Side-chain recognition between a minibinder and a DUF5615 protein

The target was a bacterial DUF5615 domain-containing protein, represented by this sequence: MAKIKFHLDENITLAIGNGLRRRGIDVTTTPEQGMIGQSDEQQLAFSLSQERVIFTQDTDFLRLHHAGLSHAGIVYCPQTSKSIGEILQGLVLIWEVLNAEEMNNHLEYL

The starting binder was a minibinder of 80 residues: SPERDARIREQVRRLAFHAMLVLFDENLARRRGFPEPAVESSRRLKARLIEPIREFARYSSAVGHEEARRAALEILRAVQ

Predicted starting complex, target first:
Amino acid sequence: MAKIKFHLDENITLAIGNGLRRRGIDVTTTPEQGMIGQSDEQQLAFSLSQERVIFTQDTDFLRLHHAGLSHAGIVYCPQTSKSIGEILQGLVLIWEVLNAEEMNNHLEYL
Amino acid sequence: SPERDARIREQVRRLAFHAMLVLFDENLARRRGFPEPAVESSRRLKARLIEPIREFARYSSAVGHEEARRAALEILRAVQ
Repeated sequence: MAKIKFHLDENITLAIGNGLRRRGIDVTTTPEQGMIGQSDEQQLAFSLSQERVIFTQDTDFLRLHHAGLSHAGIVYCPQTSKSIGEILQGLVLIWEVLNAEEMNNHLEYL
Repeated sequence: SPERDARIREQVRRLAFHAMLVLFDENLARRRGFPEPAVESSRRLKARLIEPIREFARYSSAVGHEEARRAALEILRAVQ
């Protein structure tokens, strides 16, 4: 079964990406991909094309999900609800428990 | 075999770690009063662990690894 690969939204702190990578988790970020300033639709399409679960704190991705846009998975964490460490633990748990196929068109809350 | 024993012991540690993470996540959701979608996600992730732990307990029994079988059942009780 294929392991989840993540894509981190442009507003996600580098510490989260670094923490995931230290655990051997495959991660890309919007700045590294040169995608800062692209629309949320474009970022979602990129993540789908790469078969990556996008991690975001932006509710616009929830809107796109509920509007029926296809994606390879969304993990959403409300702003200010969790520390960096708590977010990292939640993402690691998802990565350990769920596979990439299970995330297709699925929205997971932290 | 030593290789099989090593893999079984590693799997016990992984399952214990997953259980610890899911129980921590569930406890955090309860203490903070997170929105229902987050609480439901926590419950779903916990439920997702049940069958893999049961399968590992059965496998451990089938190969005669009683220490691992007991550990798996203890982990299972903790997450149920």

The site combined nonpolar and charged surfaces. A target helix presented Glu86, Gln89, Leu93, Glu96 and Val97, a loop supplied Ser81 and Lys82, and a strand carried Glu108 and Tyr109. The binder met them with its first two helices and the connecting loop. All structures and binding changes described here were computed predictions, not experimental observations. Each design was made from the baseline, the best sequence up to that point, and compared with it.

The first design was Phe34Arg/Ala38Ser. In the binder's loop, Phe34 rested against target Lys82, while Ala38 in the second helix grazed target Tyr109 and Leu110. The binder bearing both replacements was predicted to engage the target far less tightly than the baseline. No reliable pose emerged, and the two effects could not be separated.

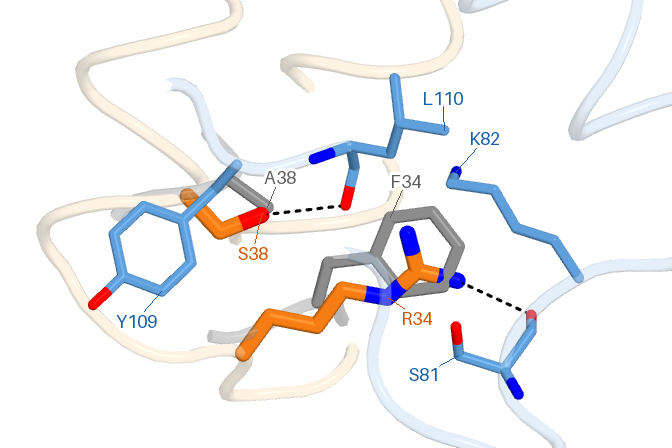
Phe34Arg/Ala38Ser, with old side chains in gray, new ones in orange, and target Ser81, Lys82, Tyr109 and Leu110 in blue. These views use one predicted model apiece and draw its polar contacts as dashes; some don't hold up in repeat predictions, and the text doesn't count them.

Phe34Asn changed only the ring beside target Lys82. This replacement greatly hurt computed binding and left the binder's placement uncertain. A small amide was probably a poor substitute for a ring that could cover the hydrocarbon stem of lysine.

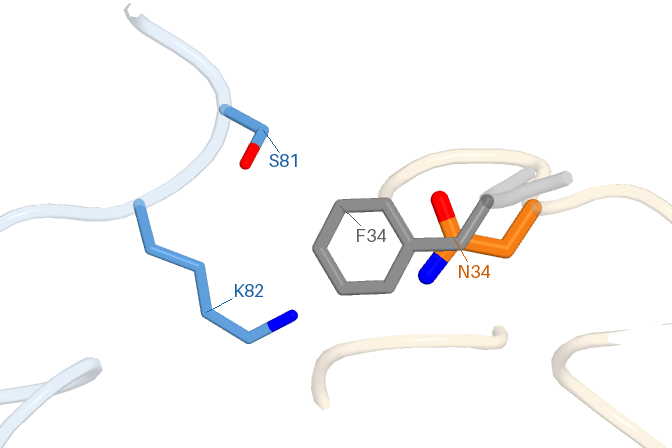
Phe34Asn, overlaid on the baseline pose, with target Ser81 and Lys82.

Phe34Asp put a negative charge at the same position near target Lys82. With this replacement, the binder was expected to bind much worse. Again there was no dependable pose, suggesting that a possible ion pair could not repay the lost packing.

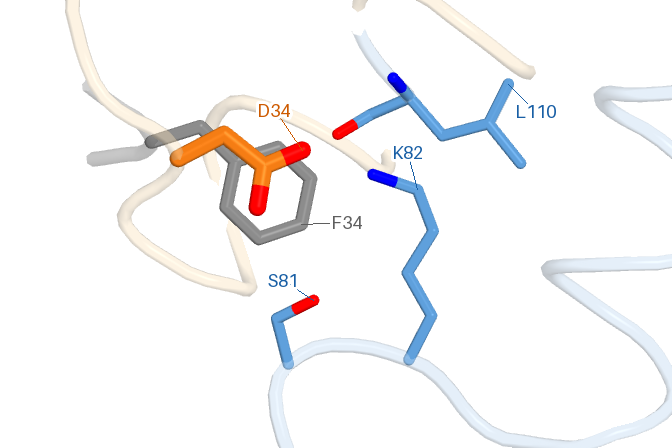
Phe34Asp, overlaid on the baseline pose, with target Ser81, Lys82 and Leu110.

Arg32Lys/Leu49Tyr altered both helices. Binder Arg32, in the first, made a hydrogen bond to the backbone of target Ser81 and a salt bridge with Glu86; binder Leu49, in the second, touched target Val97. The prediction was a large loss in affinity, with no trustworthy complex. The shorter reach of lysine or the bulk of tyrosine might have been responsible.

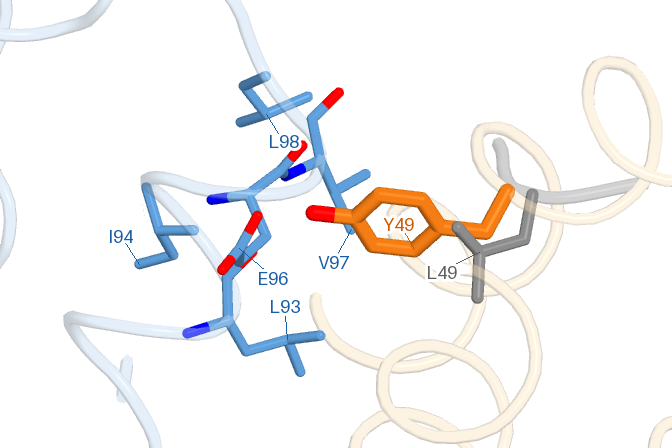
Leu49Tyr, overlaid on the baseline pose, with target Leu93, Val97 and Leu98.

Ser41Tyr replaced a second-helix serine that hydrogen-bonded to target Glu108 and the backbone of Tyr109. Compared with the baseline, this binder showed a large loss of modelled affinity. It could not be placed reliably, probably because tyrosine was too large for such a close approach to the strand.

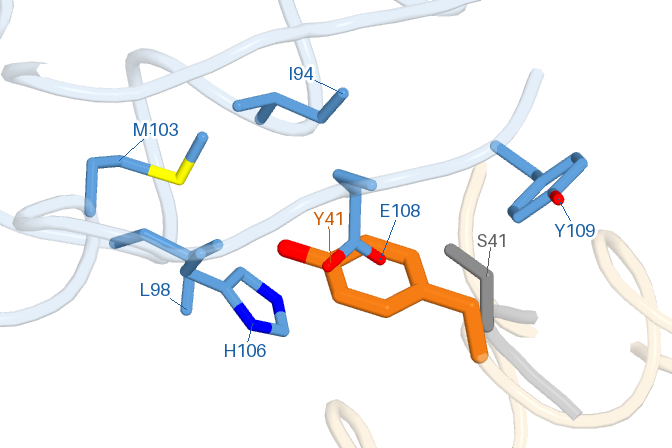
Ser41Tyr, overlaid on the baseline pose, with target His106, Glu108 and Tyr109.

Asp25Phe/Pro52Leu changed a first-helix aspartate lying against target Leu93 and a second-helix proline with no persistent target contact. This binder was predicted to engage the target far more tightly and became the baseline. Its Phe25 lay against target Lys82, Glu86, Gln89, Gly90 and Leu93, and its Leu52 reached target Val97. The ring plausibly filled the space above glycine, while leucine may have added packing and steadied the helix. This comparison could not divide the credit.

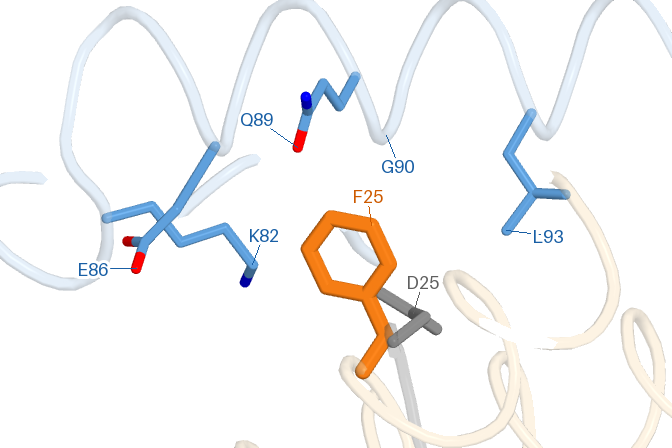
Asp25Phe with target Lys82, Glu86, Gln89, Gly90 and Leu93.

Leu28Pro replaced a first-helix residue that only brushed target Glu86. The change severely hurt predicted binding. Proline made no lasting contact, and binder Phe25, Arg32 and Phe34 lost their respective contacts with target Gln89, Glu86 and Lys82. Lacking a backbone amide hydrogen, proline probably distorted the helix that positioned them.

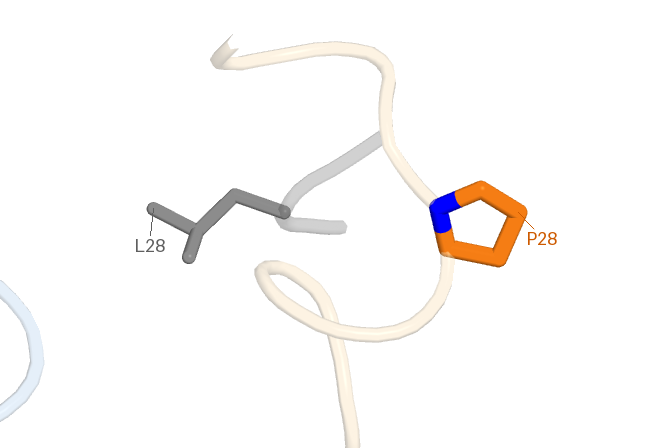
Leu28Pro, with the baseline binder overlaid on the new pose and no target residue near enough to draw.

Ala38Ile enlarged a second-helix side chain that rested on target Tyr109. With isoleucine there, the binder was expected to bind better, and the replacement was carried forward. Ile38 touched target Pro78 and Leu110 as well as Tyr109, apparently filling a nonpolar recess that alanine had left partly empty.

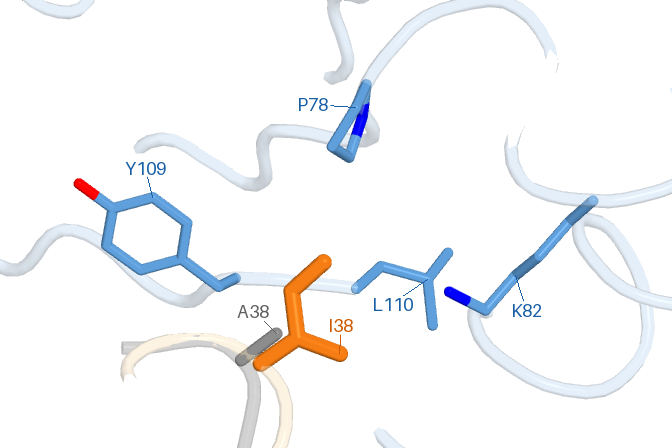
Ala38Ile with target Pro78, Lys82, Tyr109 and Leu110.

Arg14Lys/Arg48His exchanged two binder arginines. Arg14, in the first helix, paired with target Glu96. Arg48, in the second, paired with target Glu102, lay against Val97 and hydrogen-bonded to its backbone. The calculation pointed to a large loss in affinity and gave no reliable pose. The shorter side chains may have missed their partners, though neither replacement was tested alone.

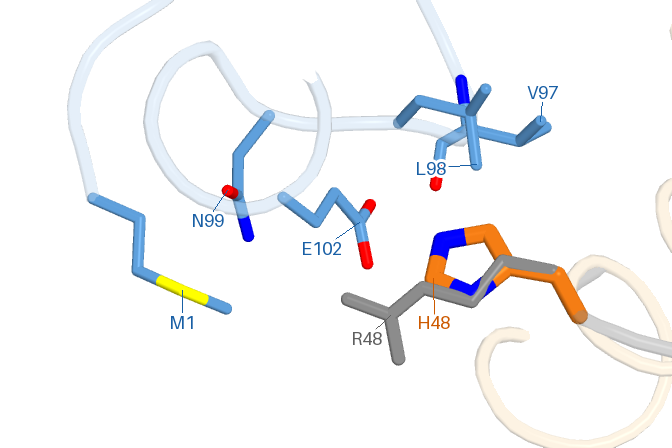
Arg48His, overlaid on the baseline pose, with target Val97, Leu98, Asn99 and Glu102.

Ser41Asn/Arg48Leu changed the serine bonded to target Glu108 and Tyr109 and the arginine that held target Val97 and Glu102. Relative to the baseline, predicted affinity fell sharply. The binder adopted a different pose in which neither new residue kept a target contact, suggesting that one or both original residues had helped fix its orientation.

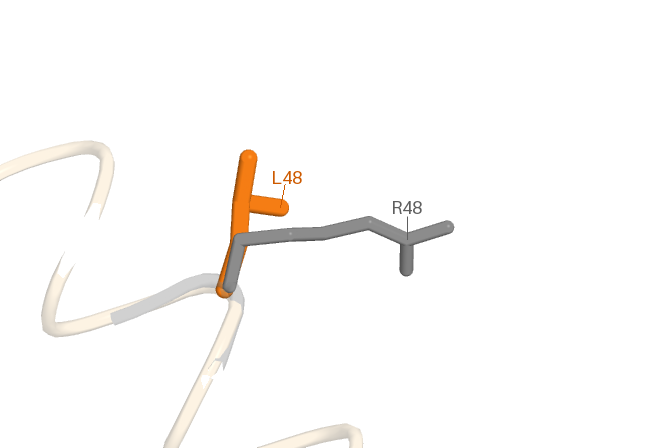
Arg48Leu, with the baseline binder overlaid on the new pose and no target residue near enough to draw.

Leu28Phe placed a ring where leucine lightly touched target Lys82 and Glu86. The resulting binder was modelled as engaging the target far less tightly. Phe28 merely grazed target Ser81, binder Arg32 lost both its polar contacts, and binder Phe25 parted from target Gln89. As with proline, the harm seemed to come from disturbing neighbors.

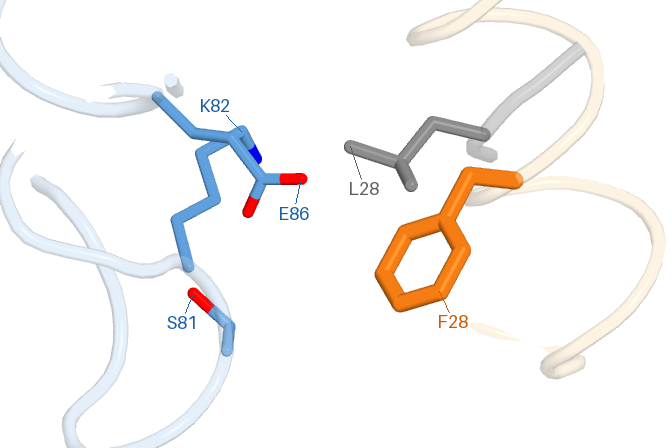
Leu28Phe with target Ser81, Lys82 and Glu86.

Ile38Tyr enlarged the residue seated among target Pro78, Tyr109 and Leu110. On evaluation, it hurt predicted binding. Tyrosine kept those partners, but binder Arg32 lost its salt bridge and binder Phe34 left target Ser81 and Lys82. The recess appeared to suit a medium-sized side chain, with a larger one displacing the nearby binder loop.

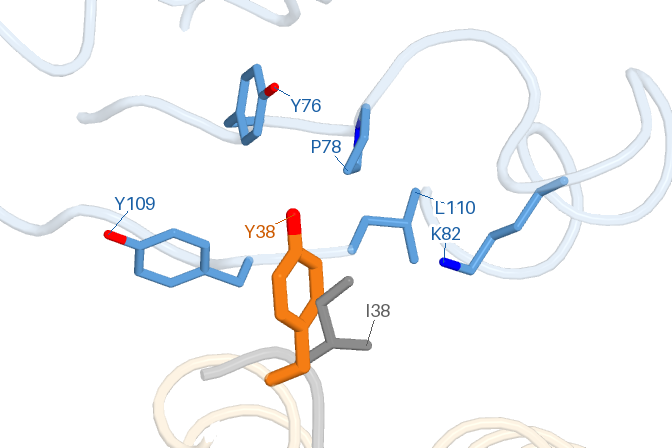
Ile38Tyr with target Pro78, Tyr109 and Leu110.

Arg32Ser shortened the side chain that linked target Ser81 and Glu86. With this change, the binder was expected to bind worse. Serine made no stable target contact, presumably for lack of reach, and binder Phe34 also lost its packing against target Lys82.

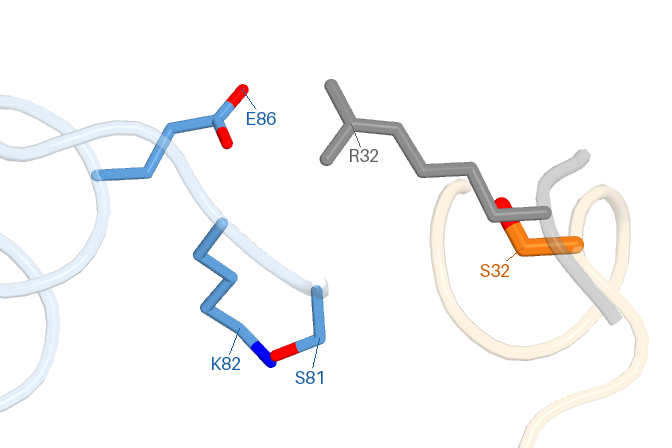
Arg32Ser with target Ser81, Lys82 and Glu86.

Phe25Ser removed the ring covering target Lys82, Gln89, Gly90 and Leu93. The computed verdict was a large loss in affinity. Serine held none of these contacts, and binder Phe24 and Leu45 separated from target Glu86 and Val97, respectively. This single replacement implied that the ring mattered in its own right.

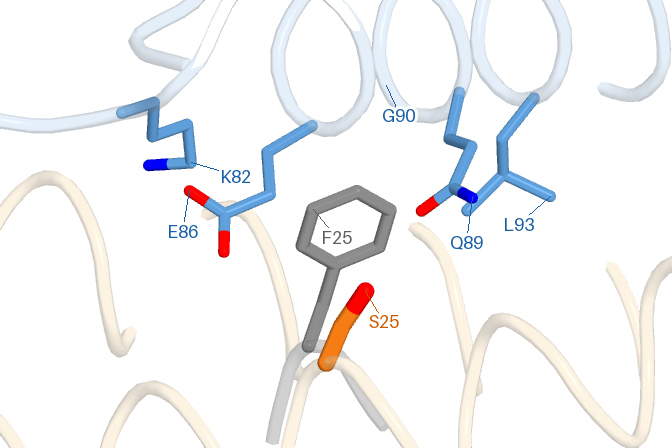
Phe25Ser with target Lys82, Gln89, Gly90 and Leu93.

Leu49Phe made an aliphatic neighbor of target Val97 aromatic. Compared with the baseline, the binder showed essentially no change in predicted affinity, and leucine was retained. Phenylalanine still touched target Val97, so the position seemed to accept either nonpolar shape. Elsewhere, binder Leu21 gained contact with target Leu93, while binder Ser41 lost its bond to target Glu108.

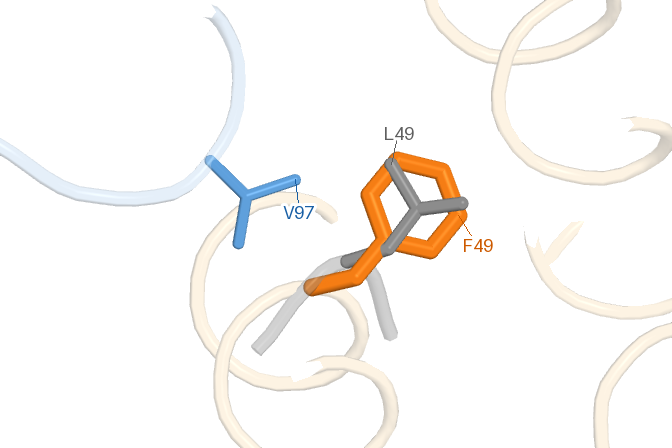
Leu49Phe with target Val97.

Arg44Pro replaced the second-helix arginine paired with target Glu108. The binder bearing it was predicted to engage the target far less tightly, and no credible pose was obtained. Proline could not form the salt bridge and probably disrupted the helix as well.

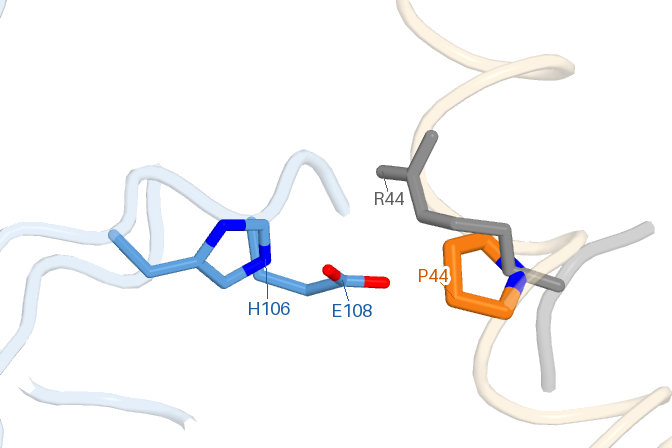
Arg44Pro, overlaid on the baseline pose, with target His106 and Glu108.

His18Lys/Phe34Thr changed a first-helix histidine lying on target Leu93 and Glu96, together with the loop ring on target Ser81 and Lys82. The pair hurt computed binding. Lys18 formed a salt bridge with target Glu96, but Thr34 had no lasting contact and binder Arg32 lost both its partners. The earlier replacements of Phe34 made the missing ring a likely cause, although this design did not isolate it.

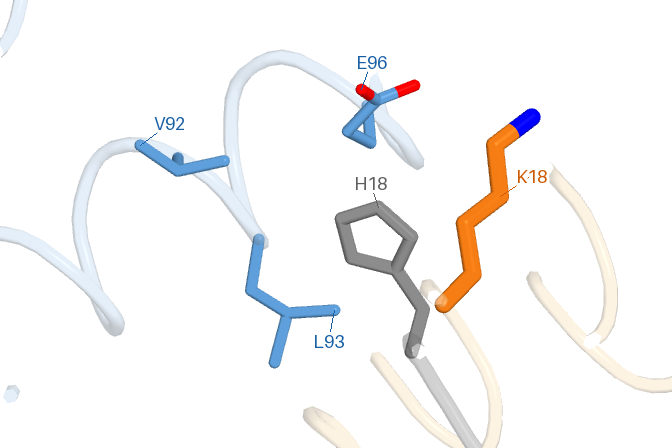
His18Lys with target Val92, Leu93 and Glu96.

Phe25Arg substituted a long, charged side chain for the ring on target Lys82, Gln89, Gly90 and Leu93. So altered, the binder was expected to bind much worse. Arginine only skimmed target Gly90, Leu93, Tyr109 and Leu110, and binder Val22 and Phe24 lost packing contacts. Size alone apparently could not replace a flat, nonpolar face.

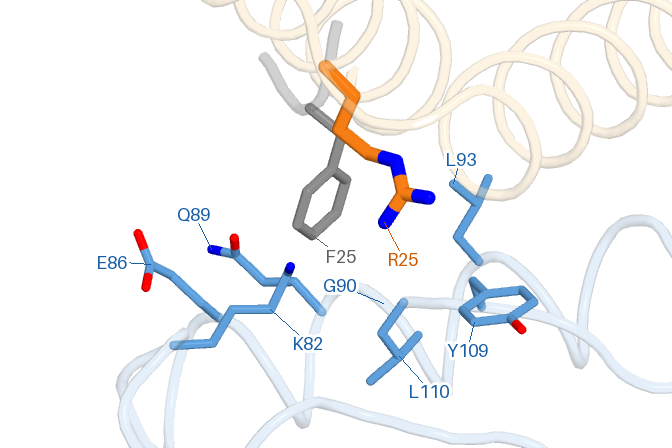
Phe25Arg with target Lys82, Gln89, Gly90, Leu93, Tyr109 and Leu110.

His18Ala trimmed the side chain against target Leu93 and Glu96 to a methyl group. The prediction was a gain in affinity, and the replacement was kept. Alanine scarcely touched either residue, but binder Arg14 now lay against target Trp95 and Glu96. Removing the histidine may have made room for this packing. The contacts explained the gain only partly, since Arg14 also approached the like charge of target Lys3, and binder Phe25 and Leu45 lost contact with target Leu93 and Ile94, respectively.

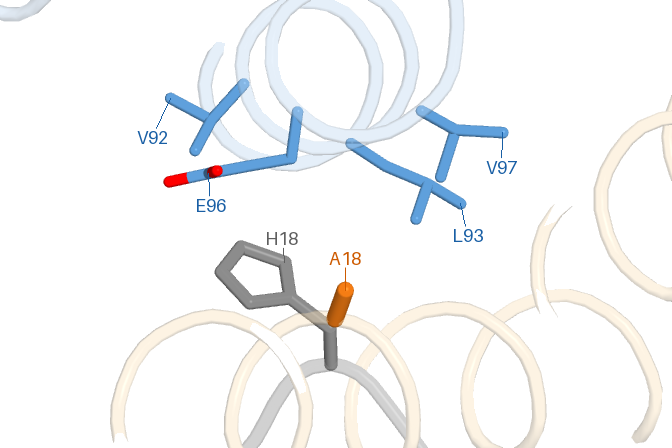
His18Ala with target Val92, Leu93, Glu96 and Val97.

The best design overall carried His18Ala/Asp25Phe/Ala38Ile/Pro52Leu. It had a confidently modelled interface and was predicted to bind far better than the starting binder. Its sequence was: SPERDARIREQVRRLAFAAMLVLFFENLARRRGFPEPIVESSRRLKARLIELIREFARYSSAVGHEEARRAALEILRAVQ

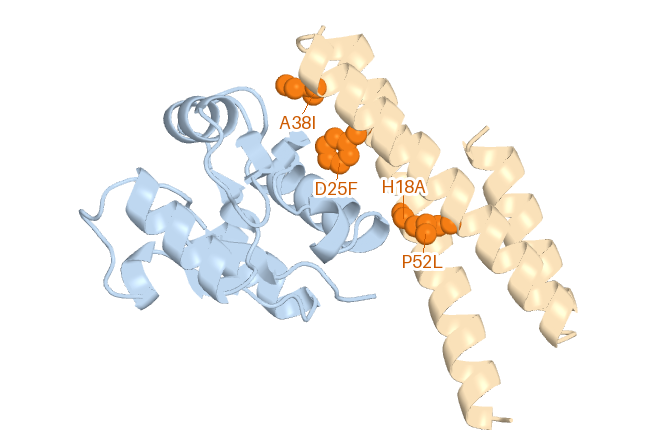
The whole final complex, with the target in pale blue, the binder in pale orange and the side chains that differ from the start as orange spheres.

Against this target, the predictions favored nonpolar side chains matched in size to the local surface. These were phenylalanine at binder position 25 over target Gln89 and Gly90, another at 34 against target Lys82, and isoleucine at 38 beside target Pro78 and Leu110. Alanine was preferred to histidine at 18. Binder leucines at 45, 49 and 52 surrounded target Val97, although phenylalanine served about equally at 49 and the other two were never tested individually.

Around this packing, the favored designs kept binder Arg32 for target Ser81 and Glu86, and a small hydrogen-bonding serine at 41 for the target strand. They also kept arginines at 14, 44 and 48 opposite target Glu96, Glu108 and Glu102, though the evidence for these came only from paired replacements or proline. The predictions disfavored polar or charged substitutes for the rings at 25 and 34, bulky aromatics at 28, 38 and 41, and proline within the contacting helices.